The target is a hydrolase.

Target sequence: MSNTNARSGVATSKRPVPGEARLSVPVEPTARRGRRARTAVRLICTDLDGTLLDSAGAIRERTLSTLAEAGRAEVAVVGVTGRPVRDTLDLARRYGLTGPVVCGNGAVTVDAGSGRLLDCRGFGPGDAAGILRAVRDAVPGVALGVDSVSGLRLEADFVRLVPDAWSRAAAEGGSAPVDADPVVKILAAHPMLLVDELAAVITSVVGDRVVITRSAGDFLELSAPGVDKGEALRSLAERRGLPLEHTAAVGDMPDDIPMLRAAGLAAAVANAHEDTLRAADIVLPSNDDEGVAALIRLVLPRTAAGEACRI

Starting minibinder: MLTDEDIEDIIEQIEDFFERNEEQFAEQFRRALRRGESPREALEELQVYFEVIFEFFAERLRKEIEELER

The two are predicted to dock like this:
């Protein structure tokens, strides 16, 4: 047996010998800090696409069972999504999800089971009409659409310009009259102008009356001011009488950052945009590795049912 | 039965898991401290975080091993 003094043997990670010097004067933790280590999360707000849903747009079985565990533990899990109301309710129906769901990036909250409107921060009755008129007057040839609580109303020219993301929903439901008020979003596209040029003109005309986002396609979405996922989280917590430190949020894209900043515990899935990762307190497995289920497991109390929580 | 190649692939996945998460584990501890937690509280949180993240990884790997054994 060789009693040779150990050389530093670890290539890059210069690990110190376990710390005689570091252990000589332990710092006493204070009791008032225990709240942060044991903060009881009672509300989780989660984005859907790229977060709760996997890359195939599905909720996996372990995630579904973990959602049920959260419900039994009286931890609410609420979807907060950019999706329209109809798309969100279709998803909720497919998986048997109930309770509030926030659509249109915070513009509306509906009950997933009944479809009843619970809250709305979209455009008021006259505001949407005024914006539509102003944009049409300023931008000859603009194609418009309206996403309202009861459904989509798309001009034929809009459907021709943007046939992919929205046209399937419109085609299946048709352009049937929808007695919908309020308006969640206004949609705009143009056959000749680039989306950035269209955005600049619309900004010059309706400025502070809208928040403009560029969709993944070649069209713009116009939302009411003050609509974001952070405000939606605050509203959900307020309605439950919950301080924000008892909330968690999880997302993957920059439009989730307001929600992460509002929450007591901010989480991002590993597939998240770098800005979203930077805003998070913790990083979870990706959406394809059930990151939301991991978050639920991290925040649930360890109880007699906790054998599943421990795995 | 698993081949030598199957075993090496499993080992690579284990190595990749720790390599991908190396900085994240240290950063989770730093984040807890920045939130005002004591080092002891931060370590306890890190332990729970690691246990959960590893359990999710291990479940995926277990399923892969079971498929390979068929």
């Amino acid at each position: 047996m060789s009693n040779t003094n150990a050389r530093s043997g670890v290539a890059t990670s210069k690990r110190p010998v376990p710390g005689e010097a570091r252990l000589s004067v332990p710092v006493e933790p204070t009791a008032r800090r225990g709240r942060r280590a044991r903060t009881a999360v009672r509300l989780i707000c989660t984005d859907l696409d790229g977060t709760l849903l996997d890359s195939a747009g599905a909720i996996r079985e372990r995630t579904l069972s973990t959602l049920a565990e959260a419900g039994r533990a009286e931890v609410a899990v609420v979807g907060v999504t950019g999706r329209p109301v109809r798309d969100t309710l279709d998803l909720a129906r497919r998986y048997g999800l109930t309770g509030p769901v926030v659509c249109g990036n915070g513009a509306v909250t509906v009950d997933a089971g009944s479809g009843r409107l619970l809250d709305c921060r979209g455009f008021g009755p006259g505001d949407a009409a005024g914006i539509l008129r102003a944009v049409r007057d300023a931008v000859p040839g603009v194609a418009l659409g309206v996403d309202s609580v009861s459904g989509l109303r798309l001009e034929a020219d809009f459907v021709r310009l943007v046939p992919d993301a929205w046209s399937r929903a419109a085609a299946e439901g048709g352009s049937a009259p929808v007695d919908a008020d309020p308006v969640v979003k206004i949609l705009a596209a143009h056959p000749m102008l680039l989306v950035d040029e269209l955005a600049a003109v619309i900004t010059s005309v309706v400025g502070d009356r809208v928040v403009i986002t560029r969709s993944a396609g070649d069209f713009l979405e116009l939302s009411a001011p003050g609509v974001d996922k952070g405000e939606a989280l605050r509203s959900l917590a307020e309605r439950r009488g919950l301080p924000l430190e008892h909330t968690a949020a999880v997302g993957d894209m920059p439009d989730d950052i307001p929600m992460l900043r509002a929450a007591g515990l901010a989480a991002a899935v590993a597939n998240a945009h770098e800005d979203t990762l930077r805003a998070a307190d913790i990083v979870l497995p990706s959406n394809d590795d059930e990151g939301v289920a991991a978050l639920i497991r991290l925040v649930l109390p360890r109880t007699a049912a906790g054998e599943a929580c421990r795995i | 039965m698993l081949t030598d190649e199957d075993i090496e692939d499993i080992i690579e996945q284990i190595e990749d898991f720790f390599e991908r998460n190396e900085e994240q584990f240290a950063e989770q501890f730093r984040r807890a401290l920045r939130r005002g937690e004591s080092p002891r509280e931060a370590l306890e949180e890190l332990q729970v975080y690691f246990e959960v993240i590893f359990e999710f990884f291990a479940e995926r790997l277990r399923k892969e091993i079971e498929e390979l054994e068929r």

All structures and outcomes here are computed predictions, and none is confirmed by experiment.

## Step 1: Position 37

Problem: What does p.Glu37Trp do in the binder's loop?

Solution: The variant ranks about level with the parent sequence, the best design so far, and is not kept. Glu37 grazes target Arg36, whereas tryptophan rests against target Arg35. The binder shifts and its own Arg35 forms a salt bridge with target Asp281, but these contacts bring no net benefit.

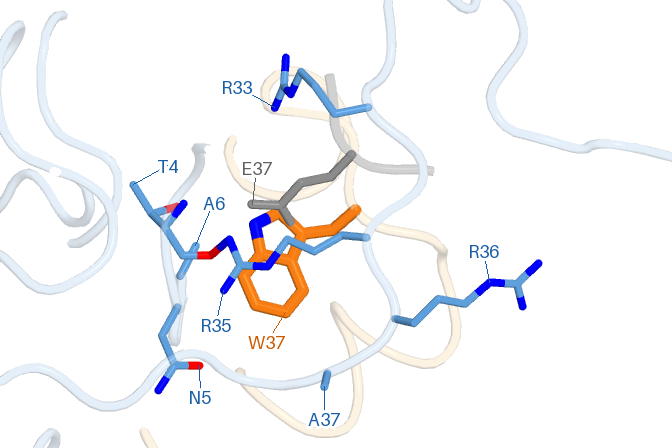
The p.Glu37Trp substitution near target Arg35 and Arg36, with the old side chain gray, the new one orange and target residues blue. Throughout, dashed lines are the polar contacts of just the one model drawn; a bond that most other predictions lack is treated as absent in the text.

## Step 2: Position 38

Problem: How does the neighbouring substitution p.Ser38Val fare?

Solution: It ranks far lower and is dropped. Binder Ser38 has no stable contact with the target, yet with valine the binder cannot be placed reliably. Serine may help shape the turn into helix 2, a role that a branched, nonpolar side chain would fill poorly.

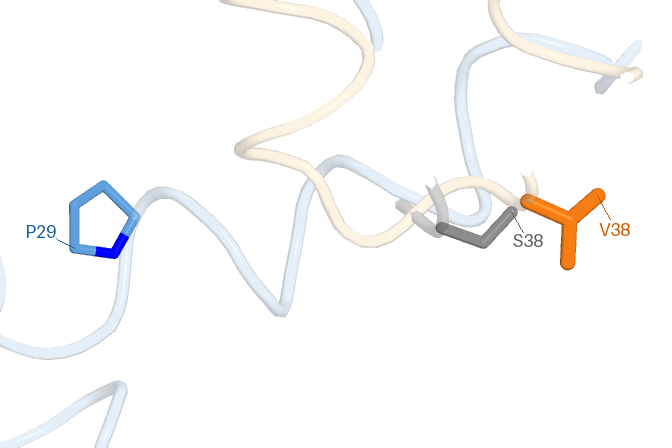
The p.Ser38Val substitution with target Pro29.

## Step 3: Positions 24 and 38

Problem: What follows from pairing p.Gln24Ser with p.Ser38Ile?

Solution: The pair comes out far behind in the prediction and is discarded. Binder Gln24 originally lies against target Val283, but the variant has no trustworthy pose from which to read contacts. Isoleucine branches as valine does, so the loop may again be responsible, although shortening residue 24 could contribute.

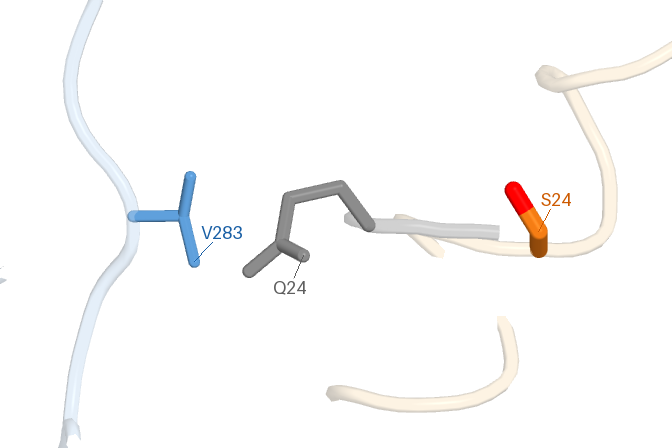
The p.Gln24Ser substitution near target Val283, with the variant laid onto the parent's pose.

## Step 4: Position 48

Problem: What is the effect of p.Val48Gln in the binder's helix 2?

Solution: Predicted affinity is essentially unchanged, and the parent sequence stays. Valine only brushes target Leu298 and Arg302. In a shifted pose, the longer, polar glutamine lies against target Arg35 and Leu298, hydrogen bonding to the former and to the backbone of the latter. Those bonds may merely repay the cost of taking its amide out of water.

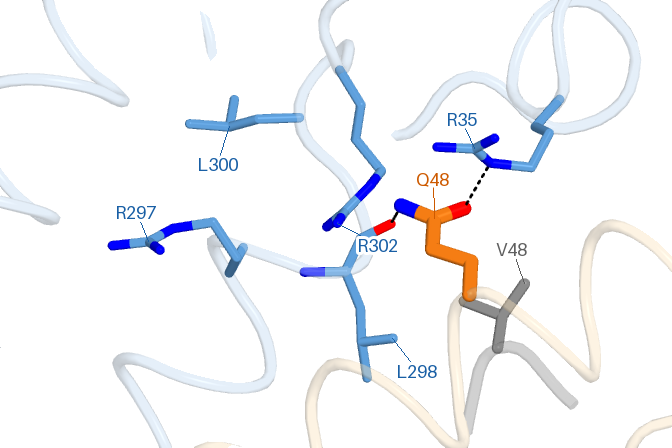
The p.Val48Gln substitution among target Arg35, Leu298 and Arg302.

## Step 5: Positions 28 and 31

Problem: How does the design respond to p.Gln28Ser and p.Arg31Lys in helix 1?

Solution: It ranks far higher and becomes the parent sequence. Binder Gln28 leans on target Ile282, while serine only skims that residue, Asp281 and Arg38. Lysine preserves arginine's hydrogen bond to the backbone of target Ala280.

As the binder moves, its Tyr49, Ile53 and Phe56 gain packing against target Ile282, Leu284 and Pro285, respectively. Smaller side chains on helix 1 may let helix 2 settle more snugly, though neither substitution can be credited alone.

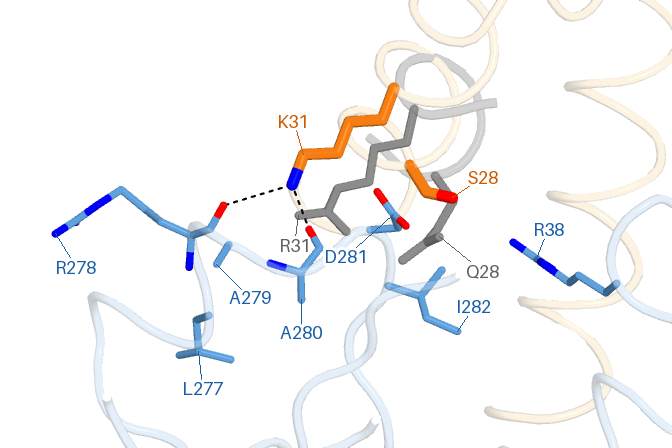
The p.Gln28Ser and p.Arg31Lys substitutions beside target Ala280, Asp281 and Ile282.

## Step 6: Positions 45 and 48

Problem: What do p.Glu45Phe and p.Val48Ala do together?

Solution: Predicted affinity is higher, and both are carried forward. Binder Glu45 hydrogen bonds through its backbone to target Arg38, whereas phenylalanine nestles against target Leu265, Ile282 and Leu298. Binder residue 48 trades packing against target Arg302 for a light touch on Leu298. Covering the hydrophobic patch with an aromatic ring plausibly helps, but its effect is not separated from the alanine's.

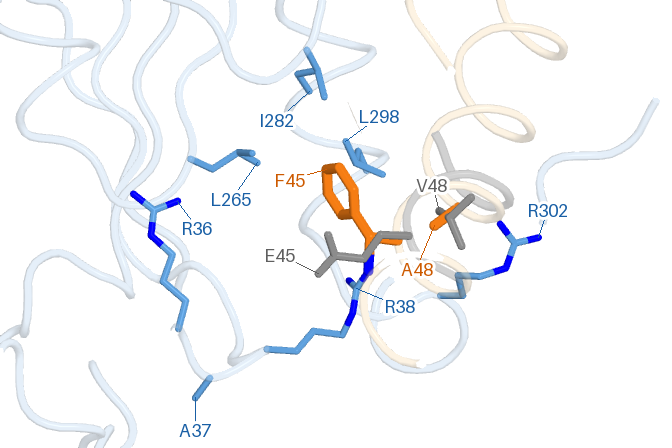
The p.Glu45Phe and p.Val48Ala substitutions with target Leu265, Ile282, Leu298 and Arg302.

## Step 7: Position 37 again

Problem: Where does p.Glu37Leu place the design?

Solution: It comes out ahead in the prediction, so leucine joins the parent sequence. Contact at this position stays marginal, moving from target Arg35 to Arg22 and Leu23. The benefit may be indirect: the binder repositions, and its Ser28 and Arg35 gain hydrogen bonds to the backbones of target Asp281 and Ala263, respectively.

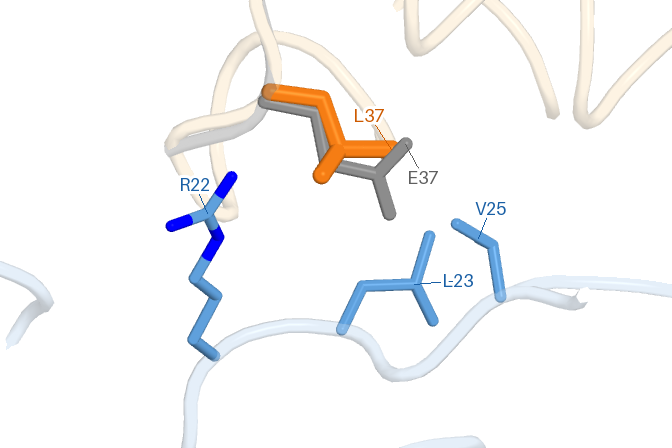
The p.Glu37Leu substitution near target Arg22, Leu23 and Val25, with the old binder laid onto the new pose.

## Step 8: Positions 24 and 45

Problem: What happens with p.Gln24Leu and p.Phe45Asp?

Solution: Predicted affinity is far lower, and neither is kept. Binder residue 24 still meets target Val283. Aspartate, however, leaves Phe45's patch of target Leu23, Val25, Leu265 and Ile282 and only grazes Arg36 and Ala37. The pose shifts, and both hydrogen bonds gained in step 7 disappear. A short, charged side chain probably suits that nonpolar surface poorly.

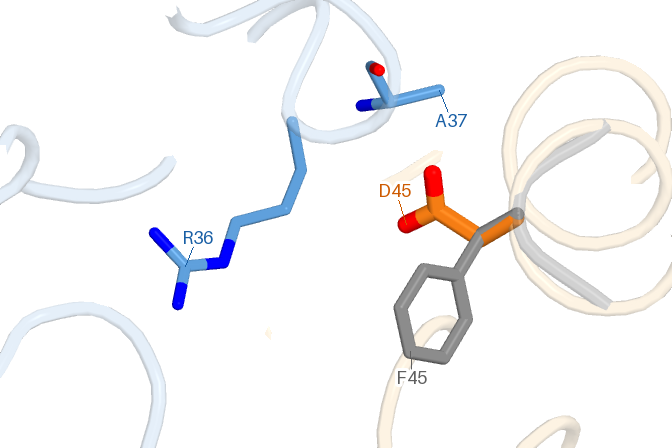
The p.Phe45Asp substitution near target Arg36 and Ala37, with the old binder overlaid on the new pose.

## Step 9: Positions 45 and 60

Problem: How do p.Phe45Trp and p.Arg60His compare with the parent sequence?

Solution: Together they rank far lower and are set aside. Tryptophan retains target Leu265 and Ile282 and reaches Leu298, but gives up Leu23 and Val25. Histidine, shorter and mostly neutral, loses binder Arg60's salt bridge to target Asp289 and finds no lasting partner. The binder moves, again shedding the step 7 hydrogen bonds. The bulkier ring, the lost charge or both could be responsible.

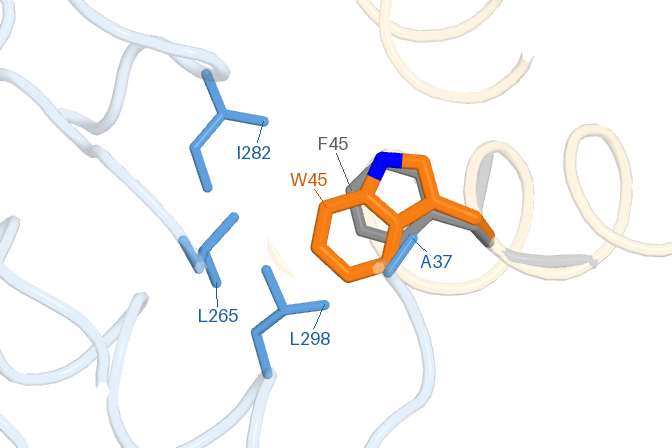
The p.Phe45Trp substitution with target Leu265, Ile282 and Leu298, the old binder superimposed on the new pose.

## Step 10: Positions 35 and 56

Problem: What comes of combining p.Arg35His and p.Phe56Tyr?

Solution: The variant falls far behind in the prediction and is dropped. Histidine still touches target Leu23 but lacks binder Arg35's salt bridge to target Asp281 and its hydrogen bonds to the Ala21 and Ala263 backbones. In the altered pose, tyrosine keeps most of phenylalanine's packing, loses target Arg297 and bonds to the backbones of Ala293 and Ala294. These new bonds apparently cannot offset what is lost.

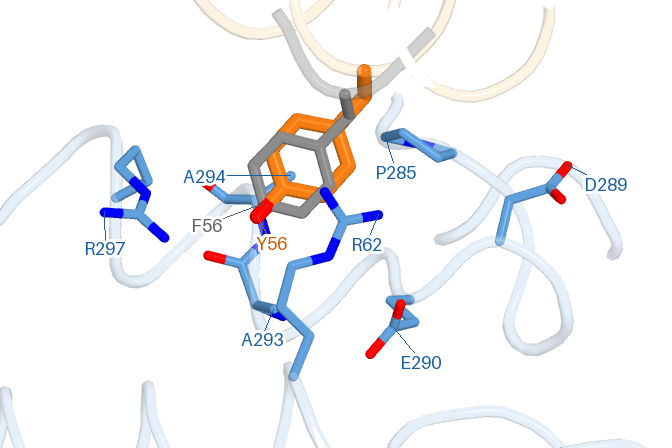
The p.Phe56Tyr substitution among target Arg62, Pro285, Ala293, Ala294 and Arg297.

## Step 11: Positions 48 and 49

Problem: What is the result of p.Ala48Val with p.Tyr49Phe?

Solution: The design ranks lower, so the parent sequence stands. Valine makes fuller contact with target Leu298 than alanine does. Phenylalanine keeps target Ile282 and adds Leu298, but loses tyrosine's packing and backbone hydrogen bond at Val283. Binder Phe56 also parts from target Pro285. The tyrosine hydroxyl may help align helix 2, though the paired change leaves this uncertain.

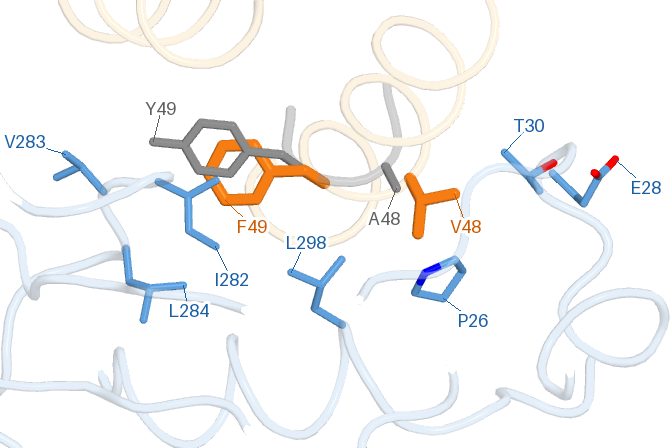
The p.Ala48Val and p.Tyr49Phe substitutions beside target Ile282, Val283 and Leu298.

## Step 12: Positions 24 and 31

Problem: How do p.Gln24Glu and p.Lys31Arg affect the design?

Solution: Predicted affinity is lower, and both are left out. Glutamate stays against target Val283 and adds a hydrogen bond to its backbone. Lysine bonds to the target backbone at Arg278 and Ala280, whereas arginine bonds and packs at Ala280 and Asp281.

The shifted binder loses Ser28's hydrogen bond but gains other contacts, including a salt bridge from its Glu44 to target Arg38. The contacts alone do not explain the decline.

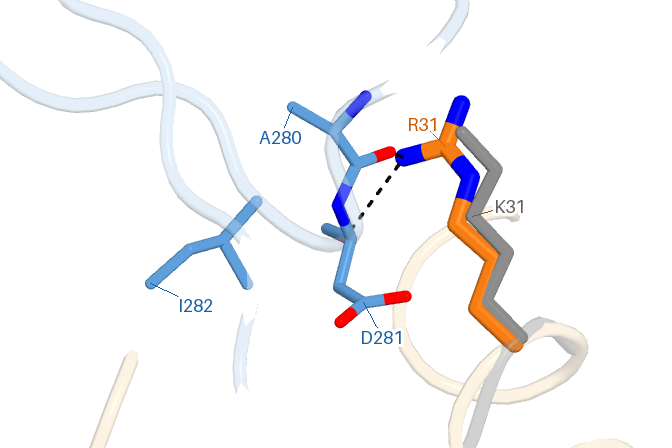
The p.Lys31Arg substitution near target Ala280 and Asp281, with the old binder laid onto the new pose.

## Step 13: Positions 20 and 60

Problem: What do p.Arg20Glu and p.Arg60Lys bring?

Solution: The ranking hardly moves, and the parent sequence is retained. Binder residue 20 has no persistent target contact with either charge. Lysine maintains arginine's salt bridge to target Asp289 and also lies against it, while binder Phe45 picks up target Pro26. Either long, positive side chain seems adequate at position 60.

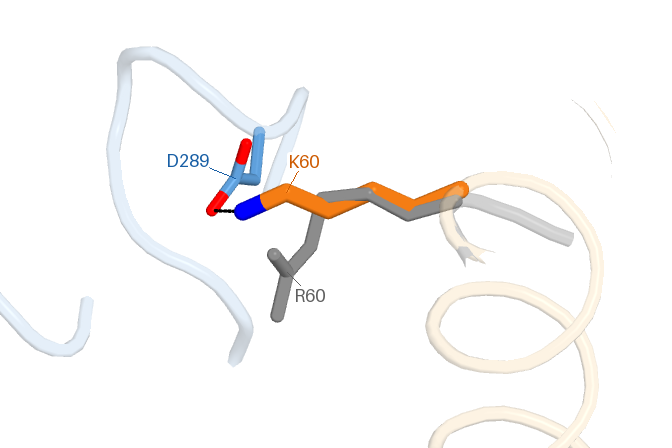
The p.Arg60Lys substitution with target Asp289.

## Step 14: Positions 31 and 35

Problem: Where do p.Lys31Ile and p.Arg35Thr leave the design?

Solution: It ranks far lower and is discarded. Isoleucine rests on target Asp281, but its side chain cannot donate lysine's hydrogen bonds. Threonine only skims target Gly264, leaving arginine's network unmade. As the binder shifts, its Ser28, Phe45 and Phe56 also lose contacts, although Tyr49 gains target Leu298. These target loops appear to prefer long, positively charged donors.

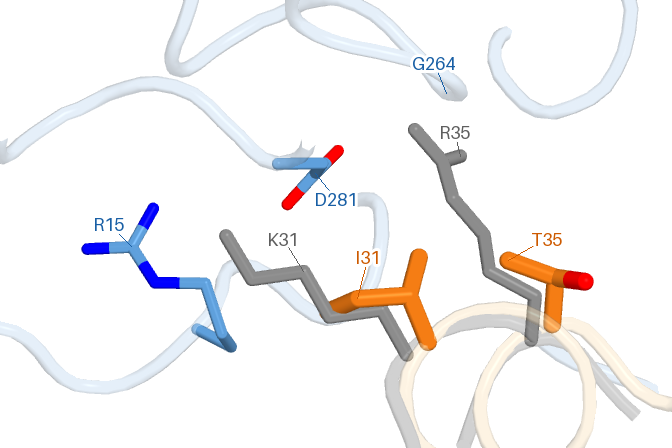
The p.Lys31Ile and p.Arg35Thr substitutions near target Gly264 and Asp281, with the old binder overlaid on the new pose.

## Step 15: Positions 35 and 44

Problem: How does p.Arg35Ser fare alongside p.Glu44Ile?

Solution: The pair comes out behind in the prediction and is not adopted. With the binder repositioned, serine hydrogen bonds to target Arg32 in place of arginine's broader network. Binder Glu44 only brushes target Val27, and isoleucine makes no consistent contact. Losing arginine seems the likelier cause, in line with steps 10 and 14.

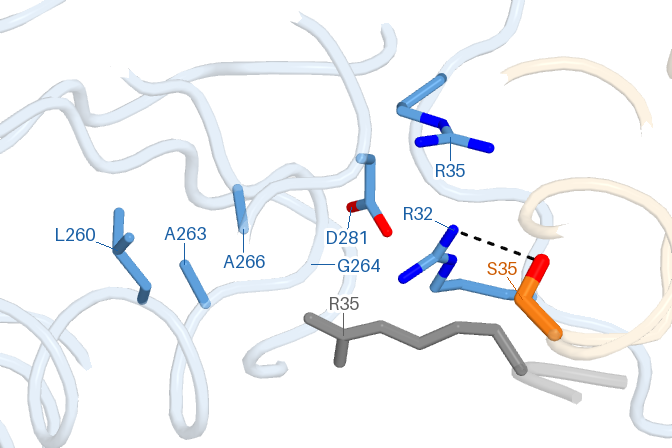
The p.Arg35Ser substitution with target Arg32, Ala263 and Asp281.

## Step 16: Positions 28 and 31 again

Problem: What follows from p.Ser28Trp and p.Lys31Leu?

Solution: Predicted affinity is far lower, and neither is retained. Tryptophan exchanges serine's hydrogen bond to target Asp281 for packing against Ile282, while leucine loses lysine's backbone bonds without replacing them. The binder moves, separating its Arg35, Ile53 and Phe56 from target Ala263, Leu284 and Pro285, respectively. This partly reverses step 5, suggesting that bulk or missing donors on helix 1 can unseat helix 2.

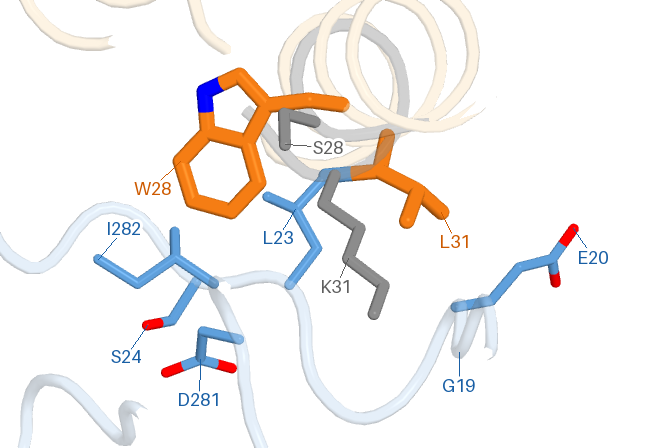
The p.Ser28Trp and p.Lys31Leu substitutions near target Asp281 and Ile282, with the old binder superimposed on the new pose.

## The resulting design

The best design is that of step 7, which ranks far higher than the start and has a confidently predicted interface. It carries p.Gln28Ser, p.Arg31Lys, p.Glu37Leu, p.Glu45Phe and p.Val48Ala.

Final sequence: MLTDEDIEDIIEQIEDFFERNEEQFAESFRKALRRGLSPREALEFLQAYFEVIFEFFAERLRKEIEELER

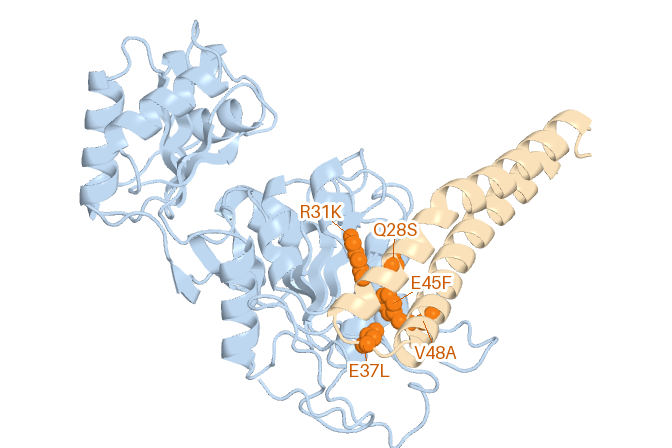
The whole final complex, with the target pale blue, the binder pale orange and side chains that differ from the start as orange spheres.

## What the predictions favor

On binder helix 2, the predictions favor a hydrophobic face. Phe45 covers target Leu23, Val25, Leu265 and Ile282, and Tyr49 adds a hydrogen bond to the target's Val283 backbone. Binder Val52, Ile53 and Phe56 extend the packing across target Leu284, Pro285 and the helix bearing Ala294. Around this face, binder Glu41, Glu51, Glu55 and Arg60 pair with target Arg22, Arg302, Arg297 and Asp289, respectively, and lysine also appears to serve at 60.

On helix 1, they favor side chains that hydrogen bond to the target's backbone: a small serine at 28, lysine at 31 and arginine at 35, which also pairs with target Asp281. In the binder's loop they prefer Leu37 and Ser38, although these make little or no contact.

The predictions disfavor branched, nonpolar residues at binder position 38. On the less certain evidence of paired substitutions, they also argue against bulk at 28, nonpolar residues at 31, shorter side chains at 35, aspartate or tryptophan at 45, and removing the hydroxyl at 49.